# Replacements in a minibinder against a Marinobacter STAS-like protein

A lysine, with its long nonpolar stem and charged tip, stood out near the end of a helix in the target, a STAS-like domain-containing protein from Marinobacter. The surrounding site combined hydrophobic helical surface, several charged side chains and a strand.

Target sequence: MNTEKYTINGCSLASRSAAVSEREKLASAISRGSVIIYDLSSVVSVSSSYADELFGVLVMQFGLDKVLDSLKVVGANKGVLRVIAEAMKERTTVNAA

Starting minibinder, 63 residues: SVDEFFDEIEKMSLEEQIKKLKEIIESFPKGKEKKEFLLKILKRFPKNPELIEELIIYLFFEQ

A model of the two together, with the target as the first chain:
């Protein structure tokens, strides 16, 4: 099991195309069985659409428990954490059943 | 046992479940054991959206 570290370079995350690019990196690492440390210390704000495209879709693809086991978010401020958690929760409730 | 403990929590209201689990999570030694315990909670209580959101915050970002 390998640990991989990635850092988001940007303070205002709103571009869906950028979110897709980041998601593809994380999905590839999760598929390899890596544990990811994802550093968001530079991030000031994230849009709901960015959070959904990156984190929400990962939850849809892998399931919440796999994402939480494989991915550690570090350095995120409280507002960013809340937006991300809401996106992941929304995709979890869609997959319940 | 852990299963008997979760059975008792499952009988509580949603608000009481969240409060009790937060108290236990705060008392747990941080690290892999805490993460594994929180994942068990998520698997045991998959239909409580408010609980899921709070556990995501604890699991994902507090550790």
């Amino acid at each position: 099991m390998n640990t991989e570290k990635y850092t988001i370079n940007g303070c205002s995350l709103a571009s869906r195309s950028a979110a897709v690019s980041e998601r593809e990196k994380l999905a590839s690492a999760i598929s390899r069985g890596s544990v990811i440390i994802y550093d968001l210390s530079s991030v000031v704000s994230v849009s709901s659409s960015y959070a959904d495209e990156l984190f929400g879709v990962l939850v849809m693809q892998f399931g919440l428990d796999k994402v939480l086991d494989s991915l550690k978010v570090v350095g995120a401020n409280k507002g960013v954490l809340r937006v991300i958690a809401e996106a992941m929760k929304e995709r979890t409730t869609v997959n319940a059943a | 046992s852990v299963d008997e403990f979760f059975d008792e929590i499952e009988k509580m209201s949603l608000e009481e479940q969240i409060k009790k689990l937060k108290e236990i999570i705060e008392s747990f030694p941080k690290g892999k054991e805490k993460k594994e315990f929180l994942l068990k909670i998520l698997k045991r209580f998959p239909k409580n959206p408010e609980l899921i959101e709070e556990l995501i915050i604890y699991l994902f970002f507090e550790q």

All structures and outcomes described here were computed rather than measured, and real binding may differ. Each trial was built on, and compared with, the incumbent, the best design up to that point.

## Trial 1: F60N+F61N

Two phenylalanines at the end of binder helix 4 became asparagines. Their contacts were unknown, because the starting design could not be placed reliably on the target. For this variant, the predicted strength of binding shrank. Its placement was also uncertain, so no contact explained the loss, though removing two large nonpolar side chains may have left too little surface to bury.

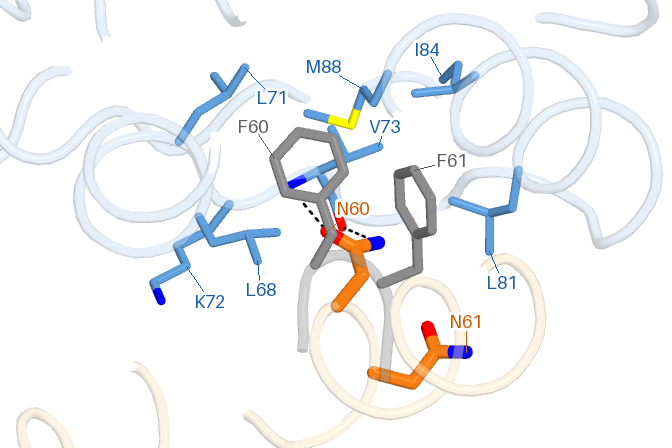
F60N+F61N near target L68, V73, L81 and M88, with old side chains in gray, new ones in orange and target residues in blue. In every panel, a dashed line is a polar contact in that particular model; a bond that most other predictions lack is treated as absent in the text.

## Trial 2: I52L+L59P

Both replacements fell in binder helix 4, where neither old residue had assignable contacts. With I52L+L59P, the binder was predicted to grip the target worse. Again no dependable pose emerged. Proline lacks the backbone hydrogen that a helix relies on, making L59P the likelier culprit, but the two changes were not separated.

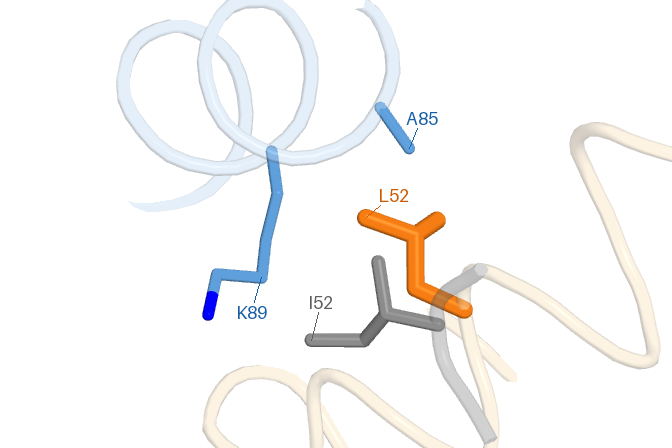
I52L near target A85 and K89, with the old binder laid onto the new pose.

## Trial 3: P46R+F61T

A loop proline of the binder became arginine, and a helix 4 phenylalanine became threonine; neither had known partners. This mutant was expected to bind more avidly than the starting design, and it became the incumbent. A credible pose now appeared, in which binder T61 grazed target L81 and R46 made no lasting contact. A smaller residue at 61 or a freer loop may have let the binder seat itself.

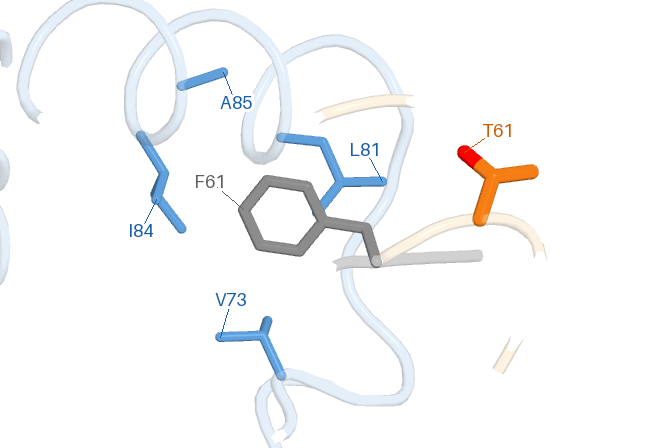
F61T with target V73, L81, I84 and A85.

## Trial 4: K35N

Binder K35, in helix 3, had no consistent contact with the target before it became asparagine. With K35N applied, predicted binding was maintained, and the incumbent stayed. N35 rested against target D65, and binder T61 settled onto target L81. These modest contacts apparently added too little to matter.

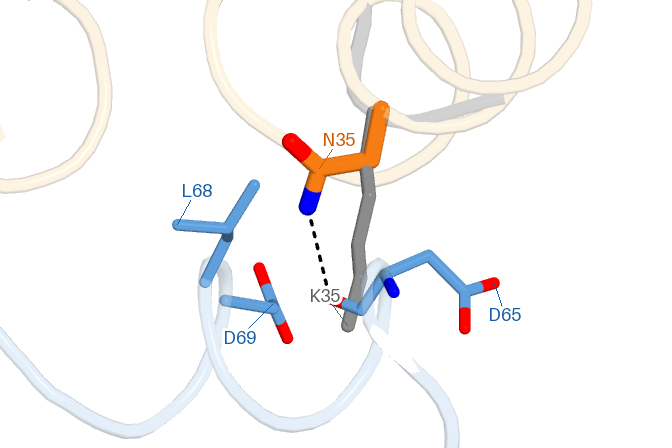
K35N near target D65, L68 and D69, with the old binder superposed on the new pose.

## Trial 5: I56V+I57Q

In binder helix 4, I56 had lain against target L64, A85 and M88, and I57 against target R82 and A85. With valine and glutamine in their places, computed binding went down. The binder also lost its defined pose. Shortening one isoleucine and making the other polar probably eroded the hydrophobic face of the helix, though the share of each was unknown.

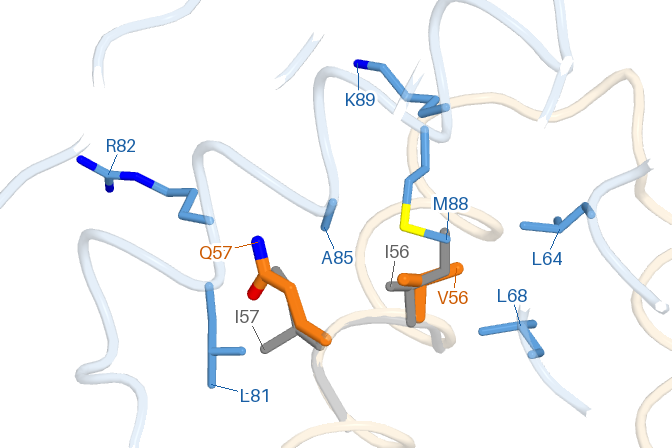
I56V+I57Q with target L64, R82, A85 and M88 among the residues drawn.

## Trial 6: E53V+Q63F

Binder E53, in helix 4, had formed salt bridges with target R82 and K89 while touching A85 and the like-charged E86. The binder's terminal Q63 had leaned on target K72. For the E53V+Q63F variant, the modelled strength of binding persisted, and neither replacement was kept. V53 touched the same four residues without salt bridges, and F63 found no stable partner. Relief from repulsion by target E86 may have offset the lost charge pairs.

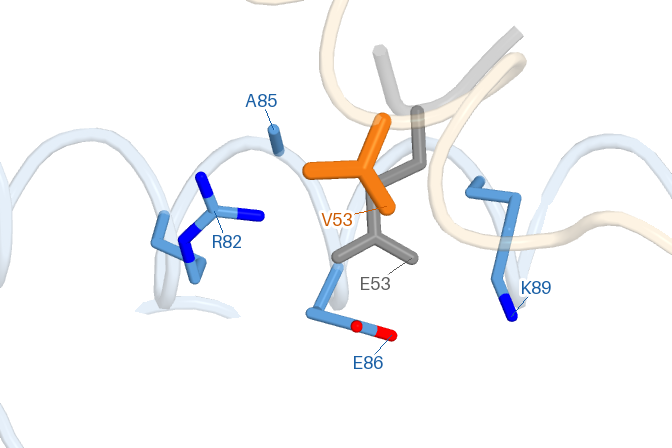
E53V with target R82, A85, E86 and K89.

## Trial 7: P49S

Binder P49, at the start of helix 4, had rested on the target's prominent lysine, K89. With P49S, the binder was predicted to grip the target better, and it became the incumbent. The serine formed a hydrogen bond to K89, which a proline side chain cannot do, and this plausibly contributed to the gain. Elsewhere, binder K34 gained a salt bridge with target D69, K35 met target D65 and T61 met target L81, while I57 left target R82.

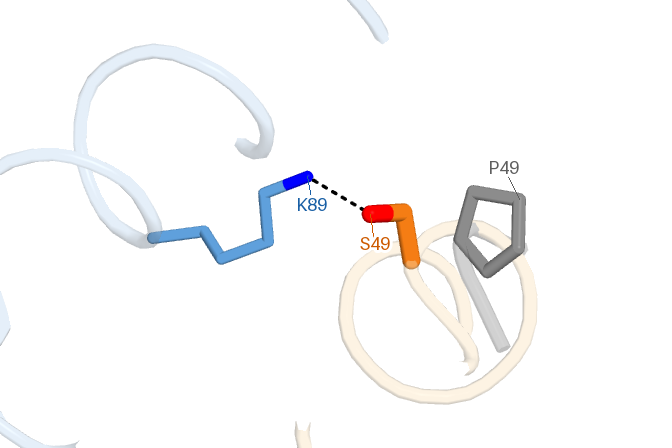
P49S beside target K89, with the old binder overlaid on the new pose.

## Trial 8: L42P+I56L

Binder L42, in helix 3, had only brushed target L64, T92 and V94, whereas I56 had pressed against target A85, M88 and K89. The L42P+I56L mutant was expected to bind far less avidly than the incumbent. It could no longer be positioned with any certainty. Proline likely disrupted helix 3, and the different branching of leucine may also have fitted poorly at 56.

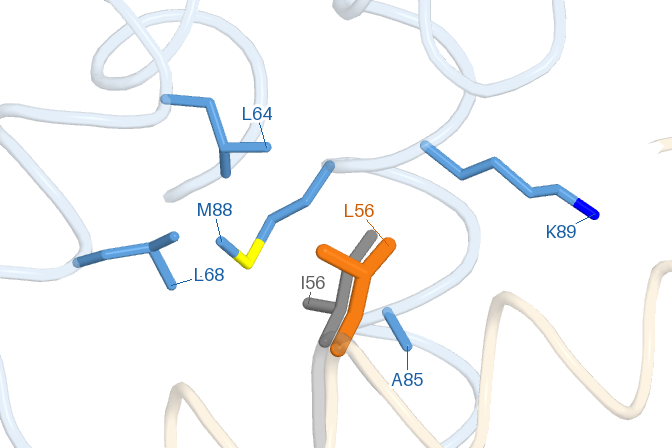
I56L with target L64, L68, A85, M88 and K89.

## Trial 9: L42A

The same binder leucine, in light contact with target L64, T92 and V94, was trimmed to alanine. With L42A applied, predicted binding was reduced. A42 made no regular contact, and binder K34 and K35 lost their hold on target D69 and D65, although S49 gained packing against target K89. Since alanine suits helices well, the loss suggested that side-chain reach mattered here.

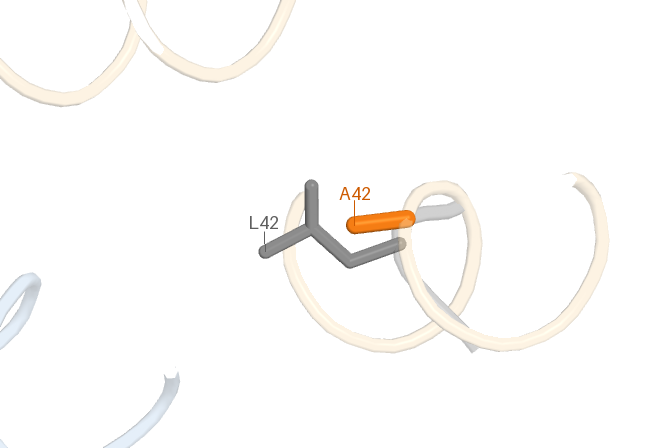
L42A, with the old binder laid onto the new pose and no target residue near enough to draw.

## Trial 10: F60Y

Binder F60 had nestled among target F55, L68, L71, V73, I84 and M88, with a hydrogen bond between its backbone and that of V73. When it became tyrosine, computed binding stayed put, and the incumbent was retained.

The pose shifted: Y60 hydrogen-bonded to the backbone of target L71 and touched L68, K72, V73, L81 and M88. Binder K35 took over the salt bridge to target D69 from K34, binder L39 replaced K35 against target D65, and S49 lost its hydrogen bond. The hydroxyl seemed to be accommodated by an even trade of contacts.

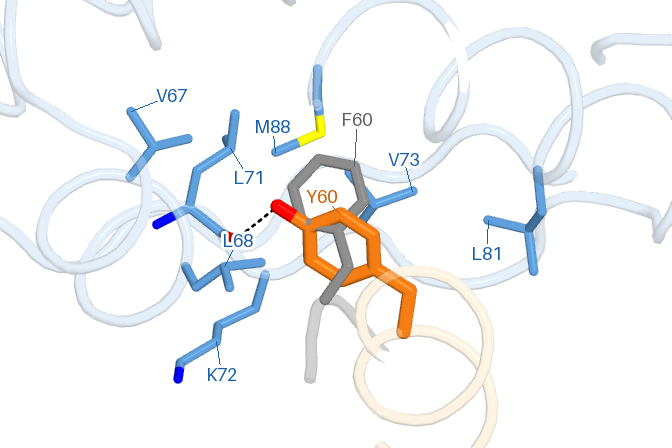
F60Y with target L68, L71, K72, V73 and M88 among its neighbours.

## Trial 11: K43Y+R46S

Binder K43, in helix 3, had skimmed target V94, and loop residue R46 had no fixed partner. For the K43Y+R46S variant, the predicted strength of binding held level, and the pair was not adopted. Y43 only just reached target A96 and A97, while S46 remained unengaged. Both positions looked peripheral, which hinted that the arginine side chain had not driven the gain in trial 3.

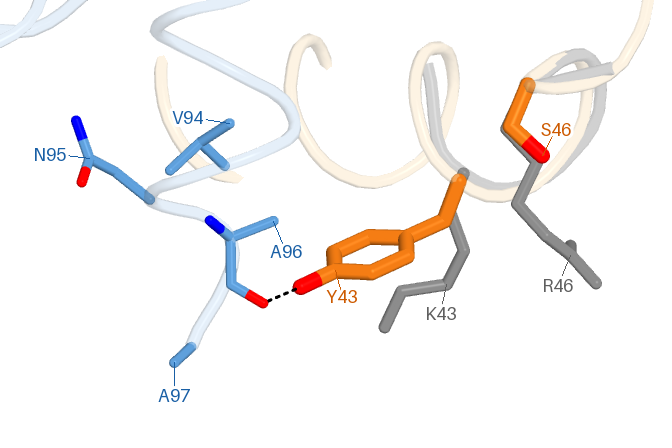
K43Y+R46S near target V94, N95, A96 and A97.

## Trial 12: E53P+I56V

Binder E53 had touched target A85 and E86 and paired with K89, while I56 had covered target A85, M88 and K89. With E53P+I56V, the modelled binder gripped the target worse. In a shifted pose, P53 kept its neighbours without the salt bridge, and V56 met target L68 and A85. Binder I57 regained target R82, but the S49 hydrogen bond and the contacts of K34 and K35 disappeared. A strained helix, a smaller residue at 56, or both could have been responsible.

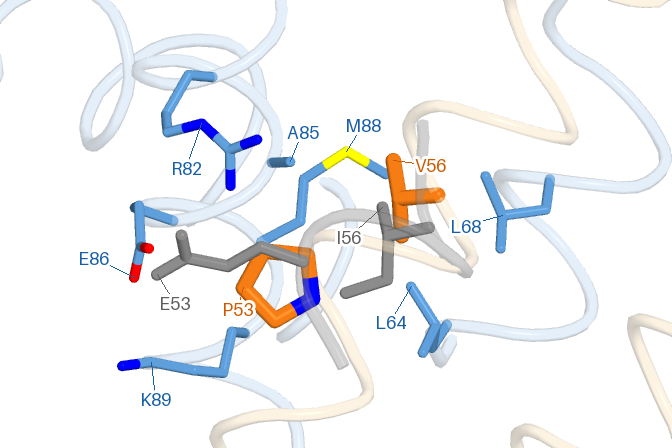
E53P+I56V near target L68, A85, E86, M88 and K89.

## Trial 13: K35R+L42M

In binder helix 3, K35 had lain against target D65, and L42 had made glancing contact with target L64, T92 and V94. The K35R+L42M mutant was expected to bind more avidly than the incumbent, and took its place. R35 added a salt bridge to D65, M42 sat firmly against L64 and T92, and binder I57 returned to target R82. Both new side chains reach farther and probably closed gaps, in keeping with the loss from L42A, but neither could be credited alone.

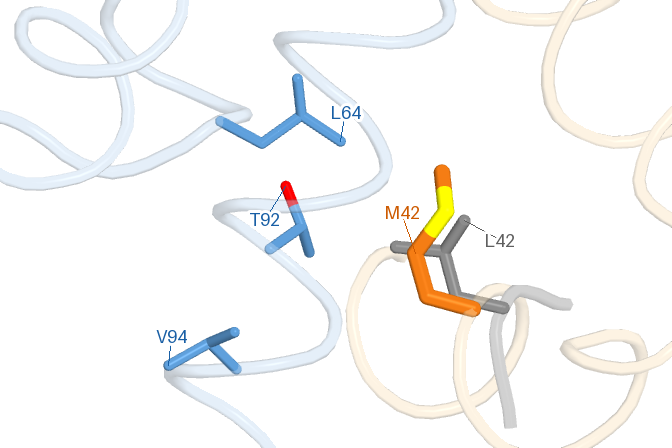
L42M with target L64, T92 and V94.

## Trial 14: L59V+F60L

Near the end of binder helix 4, L59 had touched target L68 and made a backbone hydrogen bond to target K72. F60 had contacted target L68, V73, L81, I84 and M88. With L59V+F60L applied, computed binding was maintained, and the incumbent stood.

V59 preserved the leucine's contacts. L60 gave up target L81 and I84, gained L71 and kept the backbone bond to V73. Farther off, binder K30 and K34 lost target D69, and L38 lost target D65. The replacements may each have been neutral, or may have cancelled.

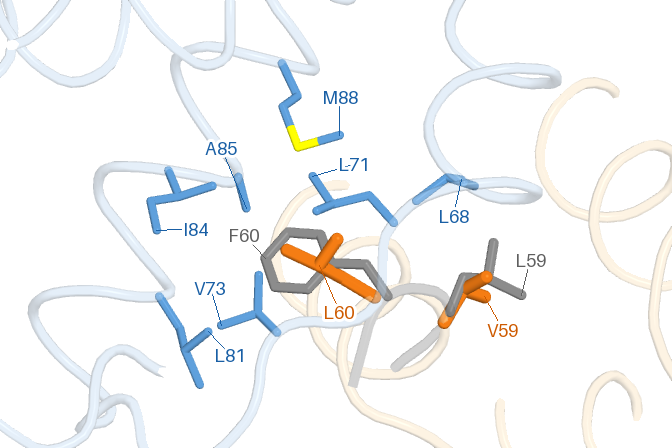
L59V+F60L near target L68, L71, V73, L81, I84 and M88.

## Trial 15: F60L+E62S

Binder F60 had occupied the hydrophobic patch around target L68, V73 and M88, and E62, in the tail, had grazed target K72. With F60L+E62S, predicted binding went up, and both were carried forward. L60 contacted target L68, L71, V73 and M88 with its backbone bond intact, and S62 still only brushed K72. This time the contacts of binder K30, K34 and L38 survived. Leucine may have fitted better beside the strand, although an effect of removing the glutamate could not be excluded.

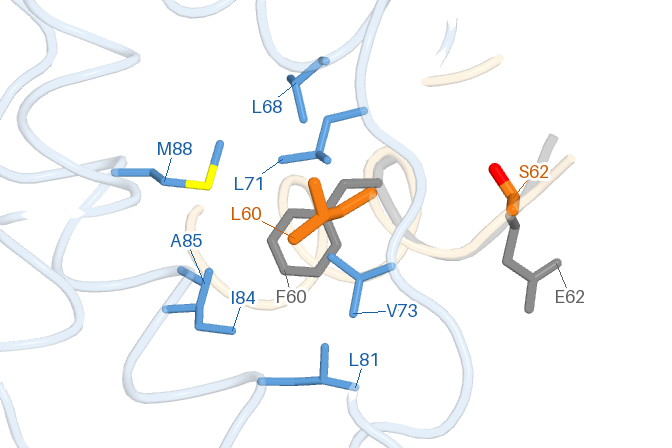
F60L+E62S near target L68, L71, V73 and M88.

## Trial 16: F37V+E53V

Binder F37, in helix 3, had no persistent target contact, while E53 had paired with target K89 and touched A85 and E86. For the double valine variant, the predicted strength of binding shrank sharply. V37 stayed off the target, and V53 touched target R82, E86 and K89 without a salt bridge. These contacts hardly explained so large a fall. Since E53V had been tolerated in the different setting of trial 6, F37 may have been supporting the binder's own fold.

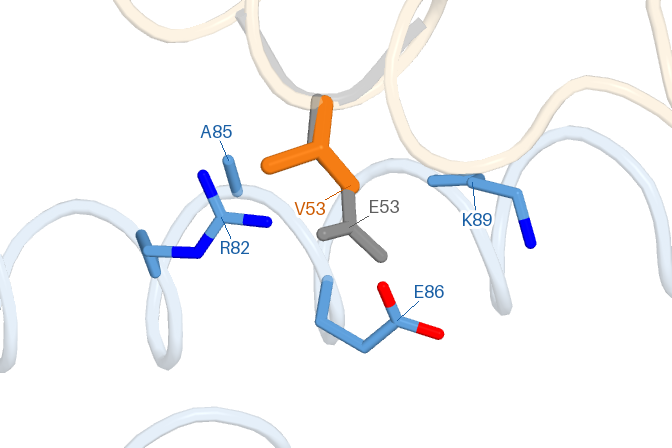
E53V beside target R82, A85, E86 and K89.

## Trial 17: L59V

Binder L59, which had rested on target L68 and made a backbone hydrogen bond to target K72, was now replaced alone. With L59V, the binder was predicted to grip the target worse. V59 kept both interactions, but binder K30, K34 and L38 lost their contacts with target D69 and D65, as in trial 14. The shorter, β-branched valine may have altered how the binder's helices sat together, and may have masked a benefit of F60L in that earlier trial.

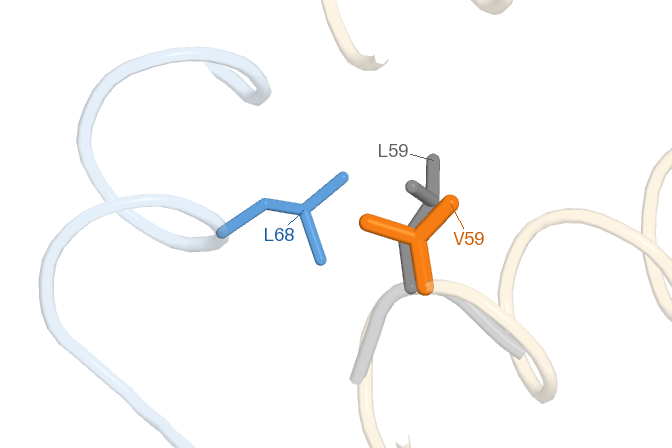
L59V beside target L68.

## The resulting design: K35R+L42M+P46R+P49S+F60L+F61T+E62S

The best design came from trial 15 and included the replacements from trials 3, 7 and 13. It was predicted to bind far better than the start, with a confidently modelled interface.

Final sequence: SVDEFFDEIEKMSLEEQIKKLKEIIESFPKGKEKREFLLKIMKRFRKNSELIEELIIYLLTSQ

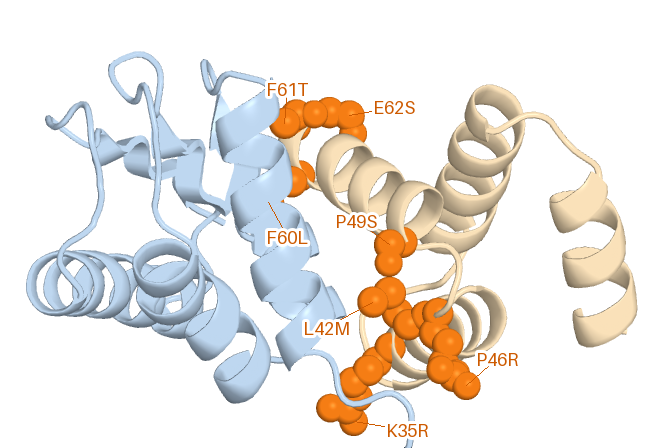
The whole final complex, with the target in pale blue, the binder in pale orange and side chains that differ from the start as orange spheres.

## What this target wanted from a binder

The predictions favored a hydrophobic face on binder helix 4. Isoleucines at 56 and 57 covered the target helix around A85, and leucines at 59 and 60 met target L68 while making backbone hydrogen bonds to the strand at K72 and V73. Position 60 also accepted aromatic rings, and a small threonine served at 61, against target L81.

Polar partners ringed this core. Target K89 received a hydrogen bond from binder S49 and a salt bridge from E53, though that glutamate appeared replaceable in one setting. Binder E54 paired with target R82. On helix 3, the predictions favored basic residues at 34 and 35, facing target D69 and D65, and a long nonpolar side chain at 42 to reach target L64 and T92.

They disfavored shortening binder 42 to alanine or 59 to valine. Designs also fared worse with prolines introduced into helices, asparagines at 60 and 61, replacements of I56 and I57, or the loss of F37, although those warnings all came from paired replacements.